User: The target is a Rap1a/Tai family immunity protein from Rhodocyclales, or possibly one domain of it.

Target: MNLNGVDFLAAWTHTEPAIRERAQLYLLGVMDASEGRAWCSYSRAKSITLHELVFASLRKTSPARLQQRASLLIESALRSSLPCKVKT

Starting 90-residue minibinder: NSGNLSYEEIIEILKEKLRERYGYSDAEARSRVKNFVSALGLVIVVKGEEKGRKFLSENFKSLSKEEVDEIVKSLAEIVKEEPSLVFENV

The predicted pose of the binder on its target:
């Protein structure tokens, strides 16, 4: 797998709408596959808000860590802000 | 071939290109360019200036080779000296 955090951010900020759309679908796929497992939304946040949260988090991530897989960095960003609670 | 563009000069150059190409308002173009320049700074730091030039040129095709080289050289210096300006100014 070659899509790291820098690759994701480059696509996310790309001037061409088609390239940005690919990054948006990638992010949506990671969120869809990981909600309820890696992170939880107990009050449905808008997807735009979640996109901004992920982008802001990745921009603060060290260059060394940004070489890791984008999907793992995205899950970590979401988990830090929207952790799953232990069910009773 | 040293860079002499300030951060704000880079933002203004690219902002006007986005406004011409896509019709963004001034505020929208500026916001998008700040995000783009933050990503360009990361590409330069992580992947090097050659990859930075490629990333910039494919995103802003109207820039000449000389303009691309000057922007990348200038941003590389800014990132070394004032990284918060590039990465925390969005």
């Amino acid at each position: 797998m070659n899509l790291n955090g820098v690759d994701f951010l480059a696509a996310w900020t790309h001037t061409e709408p088609a390239i940005r759309e690919r990054a948006q679908l990638y992010l949506l796929g990671v969120m869809d596959a990981s909600e309820g497992r890696a992170w939880c939304s107990y009050s449905r946040a808008k997807s735009i808000t979640l996109h901004e949260l992920v982008f802001a988090s990745l921009r603060k991530t060290s260059p060394a860590r940004l070489q890791q897989r984008a999907s793992l960095l995205i899950e970590s960003a979401l988990r830090s802000s929207l952790p799953c609670k232990v069910k009773t | 071939n040293s860079g002499n563009l300030s951060y704000e000069e880079i933002i203004e150059i690219l902002k006007e290109k986005l406004r011409e190409r896509y019709g963004y308002s001034d505020a929208e173009a500026r916001s998008r360019v700040k995000n783009f320049v933050s990503a360009l700074g990361l590409v330069i730091v992580v992947k090097g200036e050659e990859k930075g030039r490629k990333f910039l040129s494919e995103n802003f095709k109207s820039l000449s080779k000389e303009e691309v080289d000057e922007i990348v050289k200038s941003l590389a210096e800014i990132v070394k000296e004032e990284p918060s300006l590039v990465f925390e100014n969005v």

Where is the site?

Expert: It spans helical surface around the target's Val6 to Thr13 and Phe55 to Gln67, plus the loop from His14 to Glu16. All structures and outcomes here are computed, not measured. Each round changes the template, meaning the best binder so far.

User: The binder's Lys47, in helix 2, forms a salt bridge with the target's Asp7. Would p.Lys47His strengthen binding?

Expert: No, predicted binding weakens sharply, and the model cannot place the binder reliably. Histidine is shorter and mostly neutral, so it probably cannot keep the bridge.

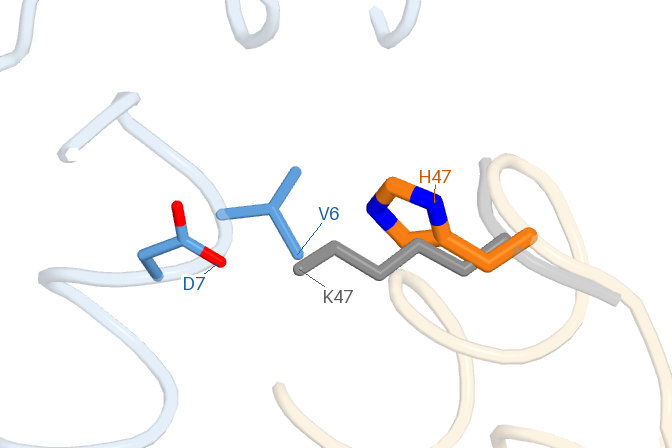
p.Lys47His overlaid on the template's pose near Val6 and Asp7, with the old side chain gray, the new one orange and target residues blue. Each close-up shows one of several predicted models, with close polar atoms joined by dashes; the text goes by what most predictions agree on, which may be fewer bonds.

User: Glu58 in helix 3 and Phe87 in helix 5 graze the target's His14 and Arg59, respectively. Does p.Glu58Arg+p.Phe87Met make the binder stickier?

Expert: No, far less sticky in the prediction, with no dependable pose. Reversing a charge or losing an aromatic ring could be responsible; this round cannot separate them.

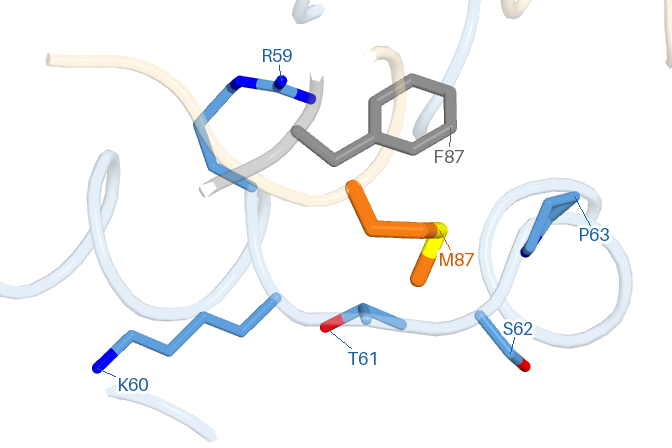
p.Phe87Met beside target residues Arg59 to Pro63.

User: Phe55, in the binder's helix 3, rests on the target's Ala10. Is the p.Phe55Val version a better binder?

Expert: It is predicted to be much poorer, its placement uncertain. Valine is probably too short to cover Ala10 as the ring does.

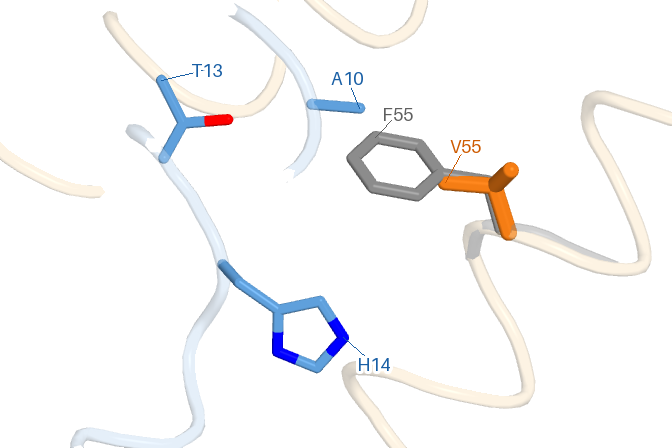
p.Phe55Val on the template's pose, near the target's Ala10, Thr13 and His14.

User: Val46 in helix 2 sits against the target's Val6, Pro63 and Gln67, and the loop residue Phe60 against its Thr15. What does p.Val46His+p.Phe60Asn do?

Expert: It greatly weakens modelled binding and leaves no trustworthy pose. Both changes make greasy contacts polar, and either might be costly.

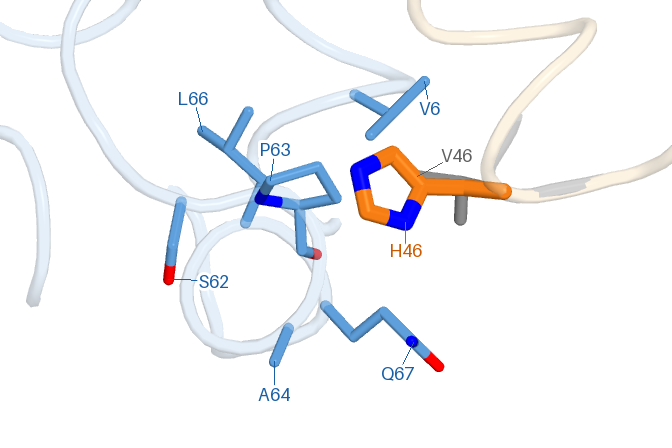
p.Val46His on the template's pose, near the target's Val6, Pro63 and Gln67.

User: Ala39 in helix 2 meets the target's Thr13, while Phe60 covers its Thr15. Would p.Ala39Gly+p.Phe60Leu bind better or worse?

Expert: Far worse, by prediction, with no settled arrangement. Glycine can loosen a helix and leucine offers less surface than phenylalanine, but neither is tested alone.

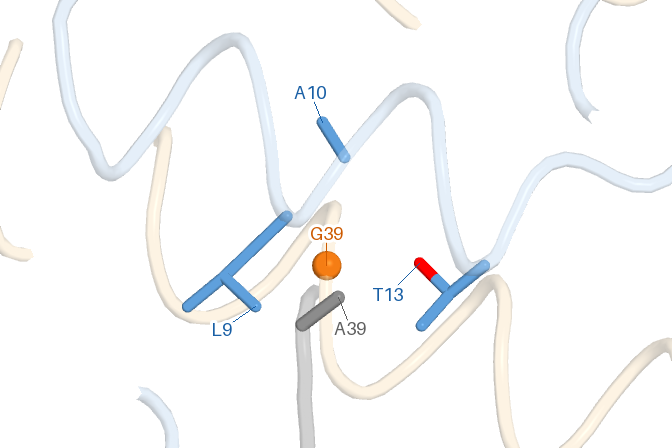
p.Ala39Gly near the target's Leu9, Ala10 and Thr13.

User: Glu58 only brushes the target's His14. Sort p.Glu58Arg alone: stronger, weaker or no change?

Expert: Much weaker in the model, again without a reliable pose. This change suffices for a loss like the earlier pair's, though such slight contact does not explain why.

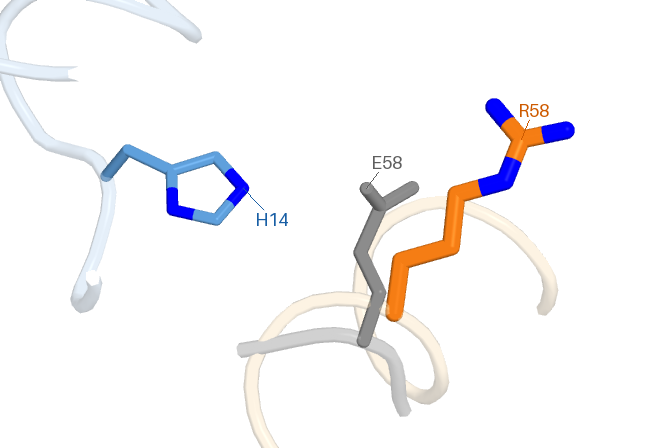
p.Glu58Arg near the target's His14.

User: Leu18, in helix 1, leans on the target's Thr15. If the binder carried p.Leu18Phe, would binding get stronger?

Expert: No, it is expected to weaken greatly, and the docking becomes uncertain. The rigid ring may not fit leucine's space.

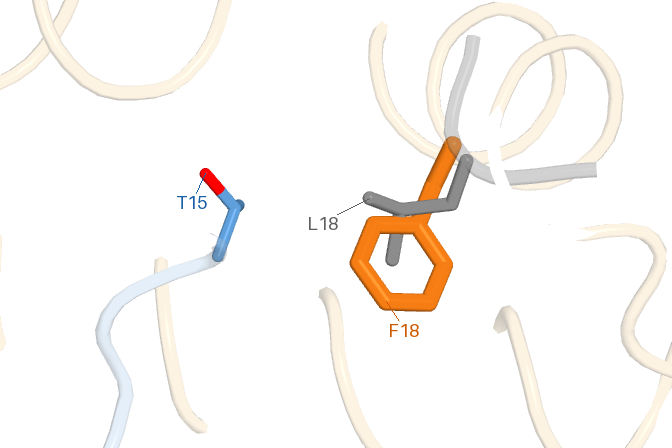
p.Leu18Phe near the target's Thr15.

User: Ser38, in helix 2, just reaches the target's Arg59. Does p.Ser38Val make the binder stickier?

Expert: Yes, it is predicted to be stickier, and this becomes the template. Val38 nestles against Arg59, while the binder's Val90 loses that contact. Valine probably suits the hydrocarbon stretch of arginine better than serine does.

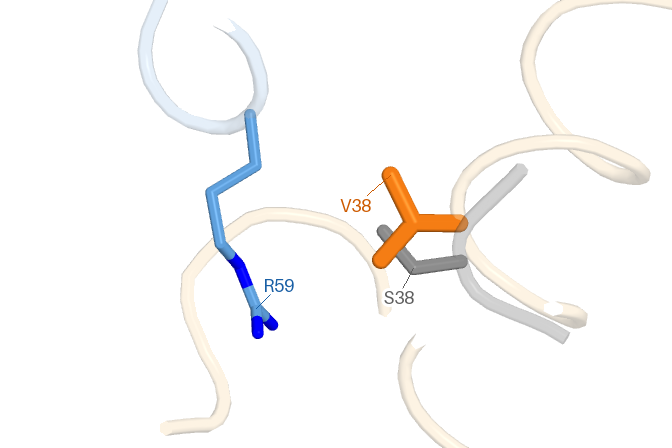
p.Ser38Val beside the target's Arg59.

User: Leu42, one turn along, contacts the target's Leu66. Is p.Leu42Val a better binder than the template?

Expert: Yes, in the prediction, and it is carried forward. Val42 touches the target's Val6 and Leu9 as well as Leu66, and the binder's Ala39 also reaches Leu9. The shorter side chain may let helix 2 settle closer.

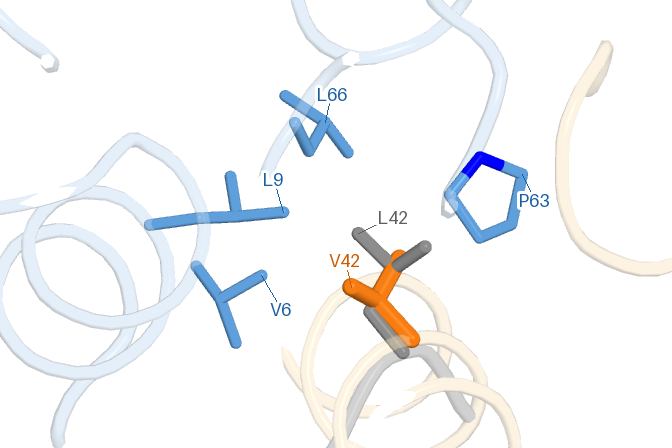
p.Leu42Val among the target's Val6, Leu9, Pro63 and Leu66.

User: Val46 lies against the target's Val6, Pro63 and Gln67. What does p.Val46Trp do to binding?

Expert: It weakens predicted binding severely, leaving no credible pose. Tryptophan likely overfills this spot, as the earlier histidine may have.

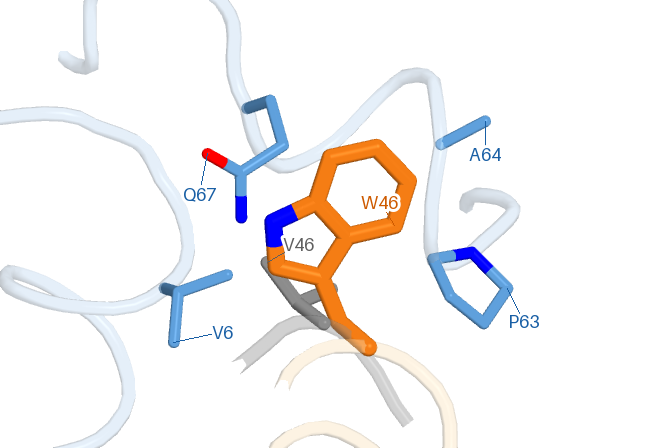
p.Val46Trp near the target's Val6, Pro63, Ala64 and Gln67.

User: Ser2, in a binder loop, has no lasting target contact. Would p.Ser2Leu bind better or worse?

Expert: Neither; predicted binding is about the same, so the template stays. Leucine makes no lasting contact either, which probably explains it.

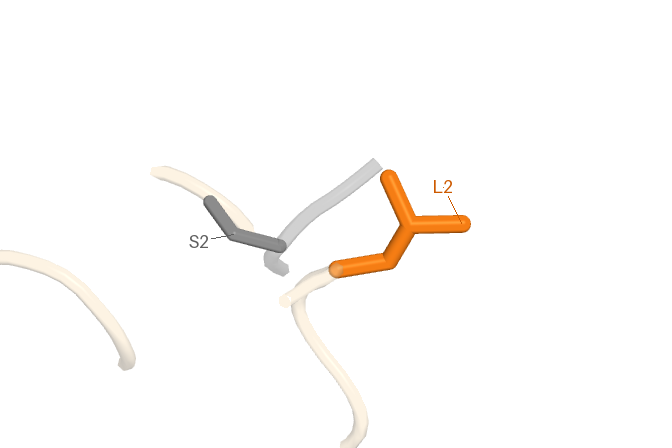
p.Ser2Leu, with no target residue close enough to draw.

User: In helix 2, Arg32 lies near the target's similarly charged Arg20, and Phe36 skims its Thr13. Is p.Arg32Val+p.Phe36Tyr stronger, weaker or unchanged?

Expert: Far weaker, as modelled, with no clear placement. Any relief of repulsion may be outweighed by valine's poorer fit in a helix or tyrosine's added hydroxyl; the pair leaves that open.

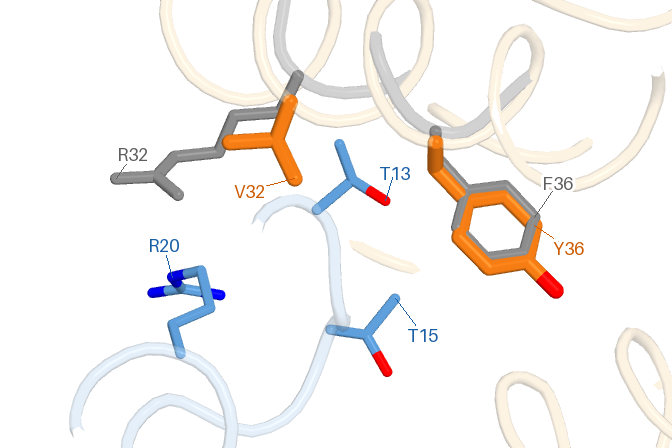
p.Arg32Val+p.Phe36Tyr near the target's Thr13, Thr15 and Arg20.

User: Would p.Phe36Leu alone, at that light contact with the target's Thr13, strengthen binding?

Expert: No, predicted binding stays about the same, and the template stands. Leu36 grazes Thr13 and Thr15, while the binder's Val42 loses the target's Leu9. The ring seems dispensable.

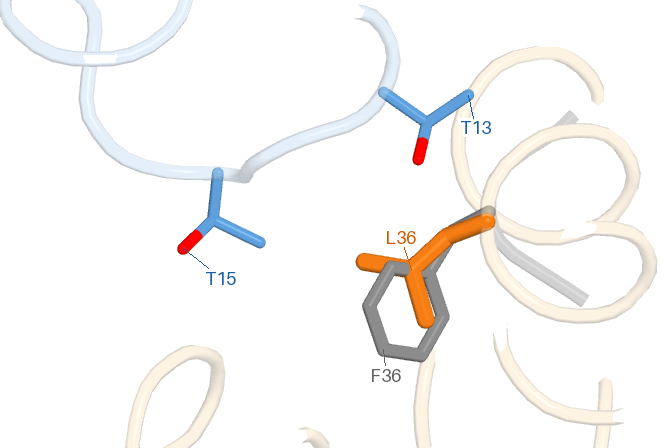
p.Phe36Leu near the target's Thr13 and Thr15.

User: Glu58 still only skirts the target's His14. Does p.Glu58Val make the binder stickier?

Expert: No, the model makes it far less sticky and finds no firm pose. Since both arginine and valine fare badly, glutamate may matter through its negative charge or by supporting helix 3. The contacts do not tell us.

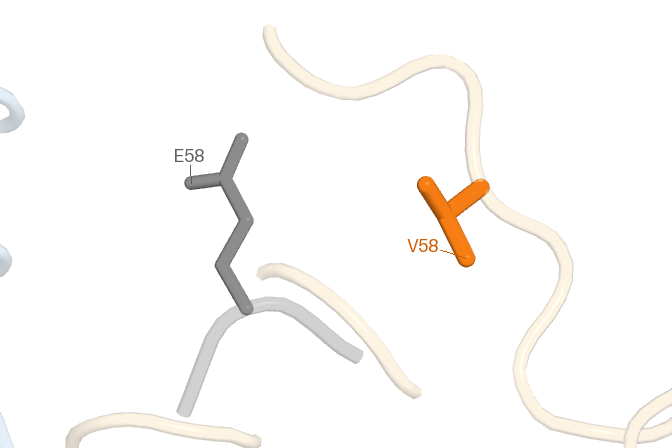
p.Glu58Val on the template's pose, with no target residue close enough to draw.

User: Phe36 lightly touches the target's Thr13. Is p.Phe36Met a better binder?

Expert: They are predicted to be on par, so Phe36 stays. Met36 also just brushes Thr13. The binder's Val42 trades the target's Leu9 for Pro63, Val38 loses its packing on Arg59, and Asn59 loses its hydrogen bond to His14. Position 36 appears to tolerate different nonpolar side chains.

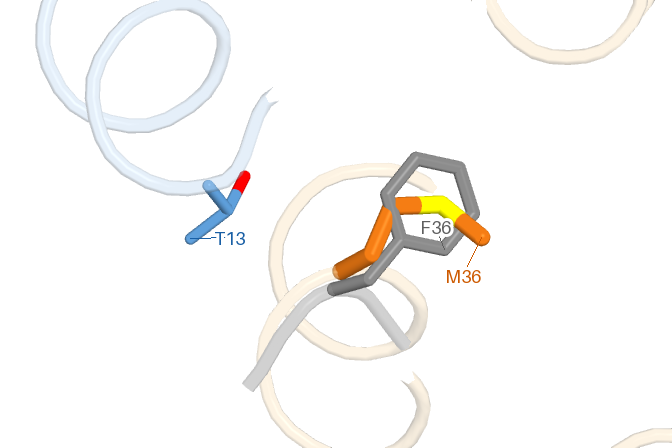
p.Phe36Met near the target's Thr13.

User: Asn35, in helix 2, rests against the target's Phe55. What does p.Asn35Asp do?

Expert: Nothing notable; computed binding holds steady and the template is kept. Aspartate makes the same contact, suggesting that size matters more than charge here.

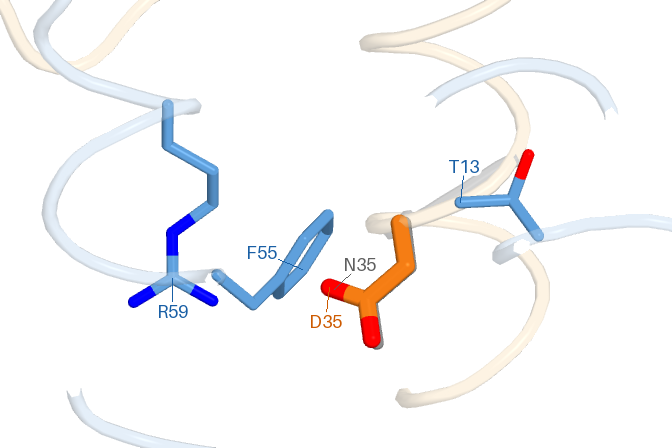
p.Asn35Asp near the target's Thr13, Phe55 and Arg59.

User: In helix 2, Val43 grazes the target's Val6 and Lys47 pairs with its Asp7. Would p.Val43Ile+p.Lys47Arg bind better or worse?

Expert: Better, by prediction, and both changes enter the template. Arg47 keeps the salt bridge, hydrogen-bonds to the target's Asn4 and lies against Val6, while Ile43 brushes Val6 and Ala10. The binder's Phe36 now presses on Thr13, and Val42 swaps Leu9 for Pro63. Arginine's broader charged tip plausibly helps, but neither change can be credited alone.

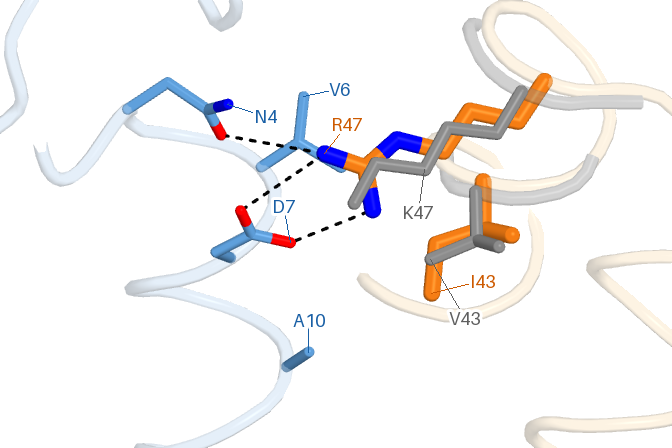
p.Val43Ile+p.Lys47Arg near the target's Asn4, Val6, Asp7 and Ala10.

User: Arg47 engages the target's Asn4, Val6 and Asp7. Sort p.Arg47Tyr: stronger, weaker or no change?

Expert: Much weaker in the prediction, so Arg47 stays. The binder shifts position, Tyr47 finds no stable contact, and Phe36 comes off the target's Thr13. As with histidine, losing a long positive side chain is the likely cause.

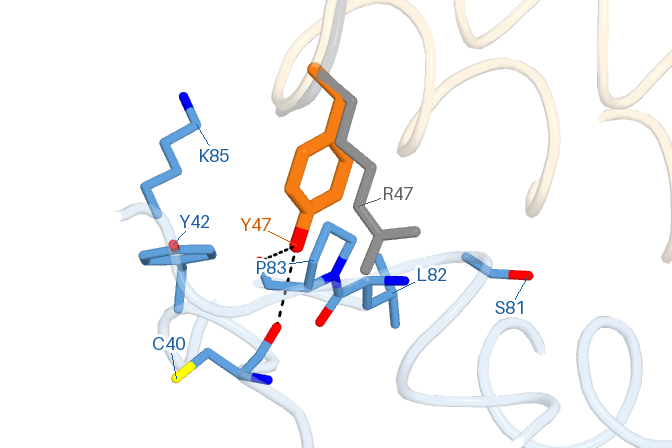
p.Arg47Tyr with the old binder laid onto the new pose, near the target's Cys40, Tyr42 and Ser81 to Pro83.

User: Which design is best overall?

Expert: The one carrying p.Ser38Val+p.Leu42Val+p.Val43Ile+p.Lys47Arg. It is predicted to bind far better than the start, with a confidently modelled interface.

Final binder: NSGNLSYEEIIEILKEKLRERYGYSDAEARSRVKNFVVALGVIIVVRGEEKGRKFLSENFKSLSKEEVDEIVKSLAEIVKEEPSLVFENV

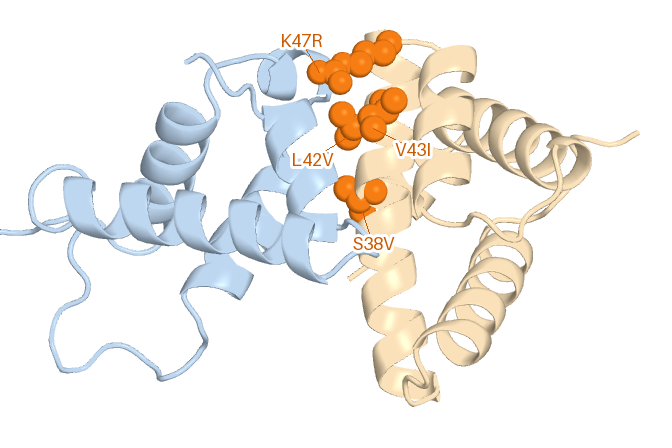
The final complex, with the target pale blue, the binder pale orange and side chains that differ from the start as orange spheres.

User: What does this target want from a binder?

Expert: The predictions favor compact nonpolar side chains along helix 2: valine at 38 against the target's Arg59, and valines at 42 and 46 on the patch around its Val6, Pro63, Leu66 and Gln67. They favor a long positive residue at 47 facing the target's Asp7, with arginine accompanied by Ile43 in the best design.

They also favor keeping the binder's Phe55 over the target's Ala10, Leu18 against its Thr15, and Glu58 despite its slight contact. The binder's Tyr22 and Asn59 hydrogen-bond to the target's His14 to Glu16 loop but go untested. Ala39 and Phe60 contribute packing, though they are changed only in pairs.

Positions 2, 35 and 36 tolerate the single changes tried. The predictions argue against bulky rings at 18 or 46, shrinking 55 to valine, and giving up the charge at 47 or the glutamate at 58.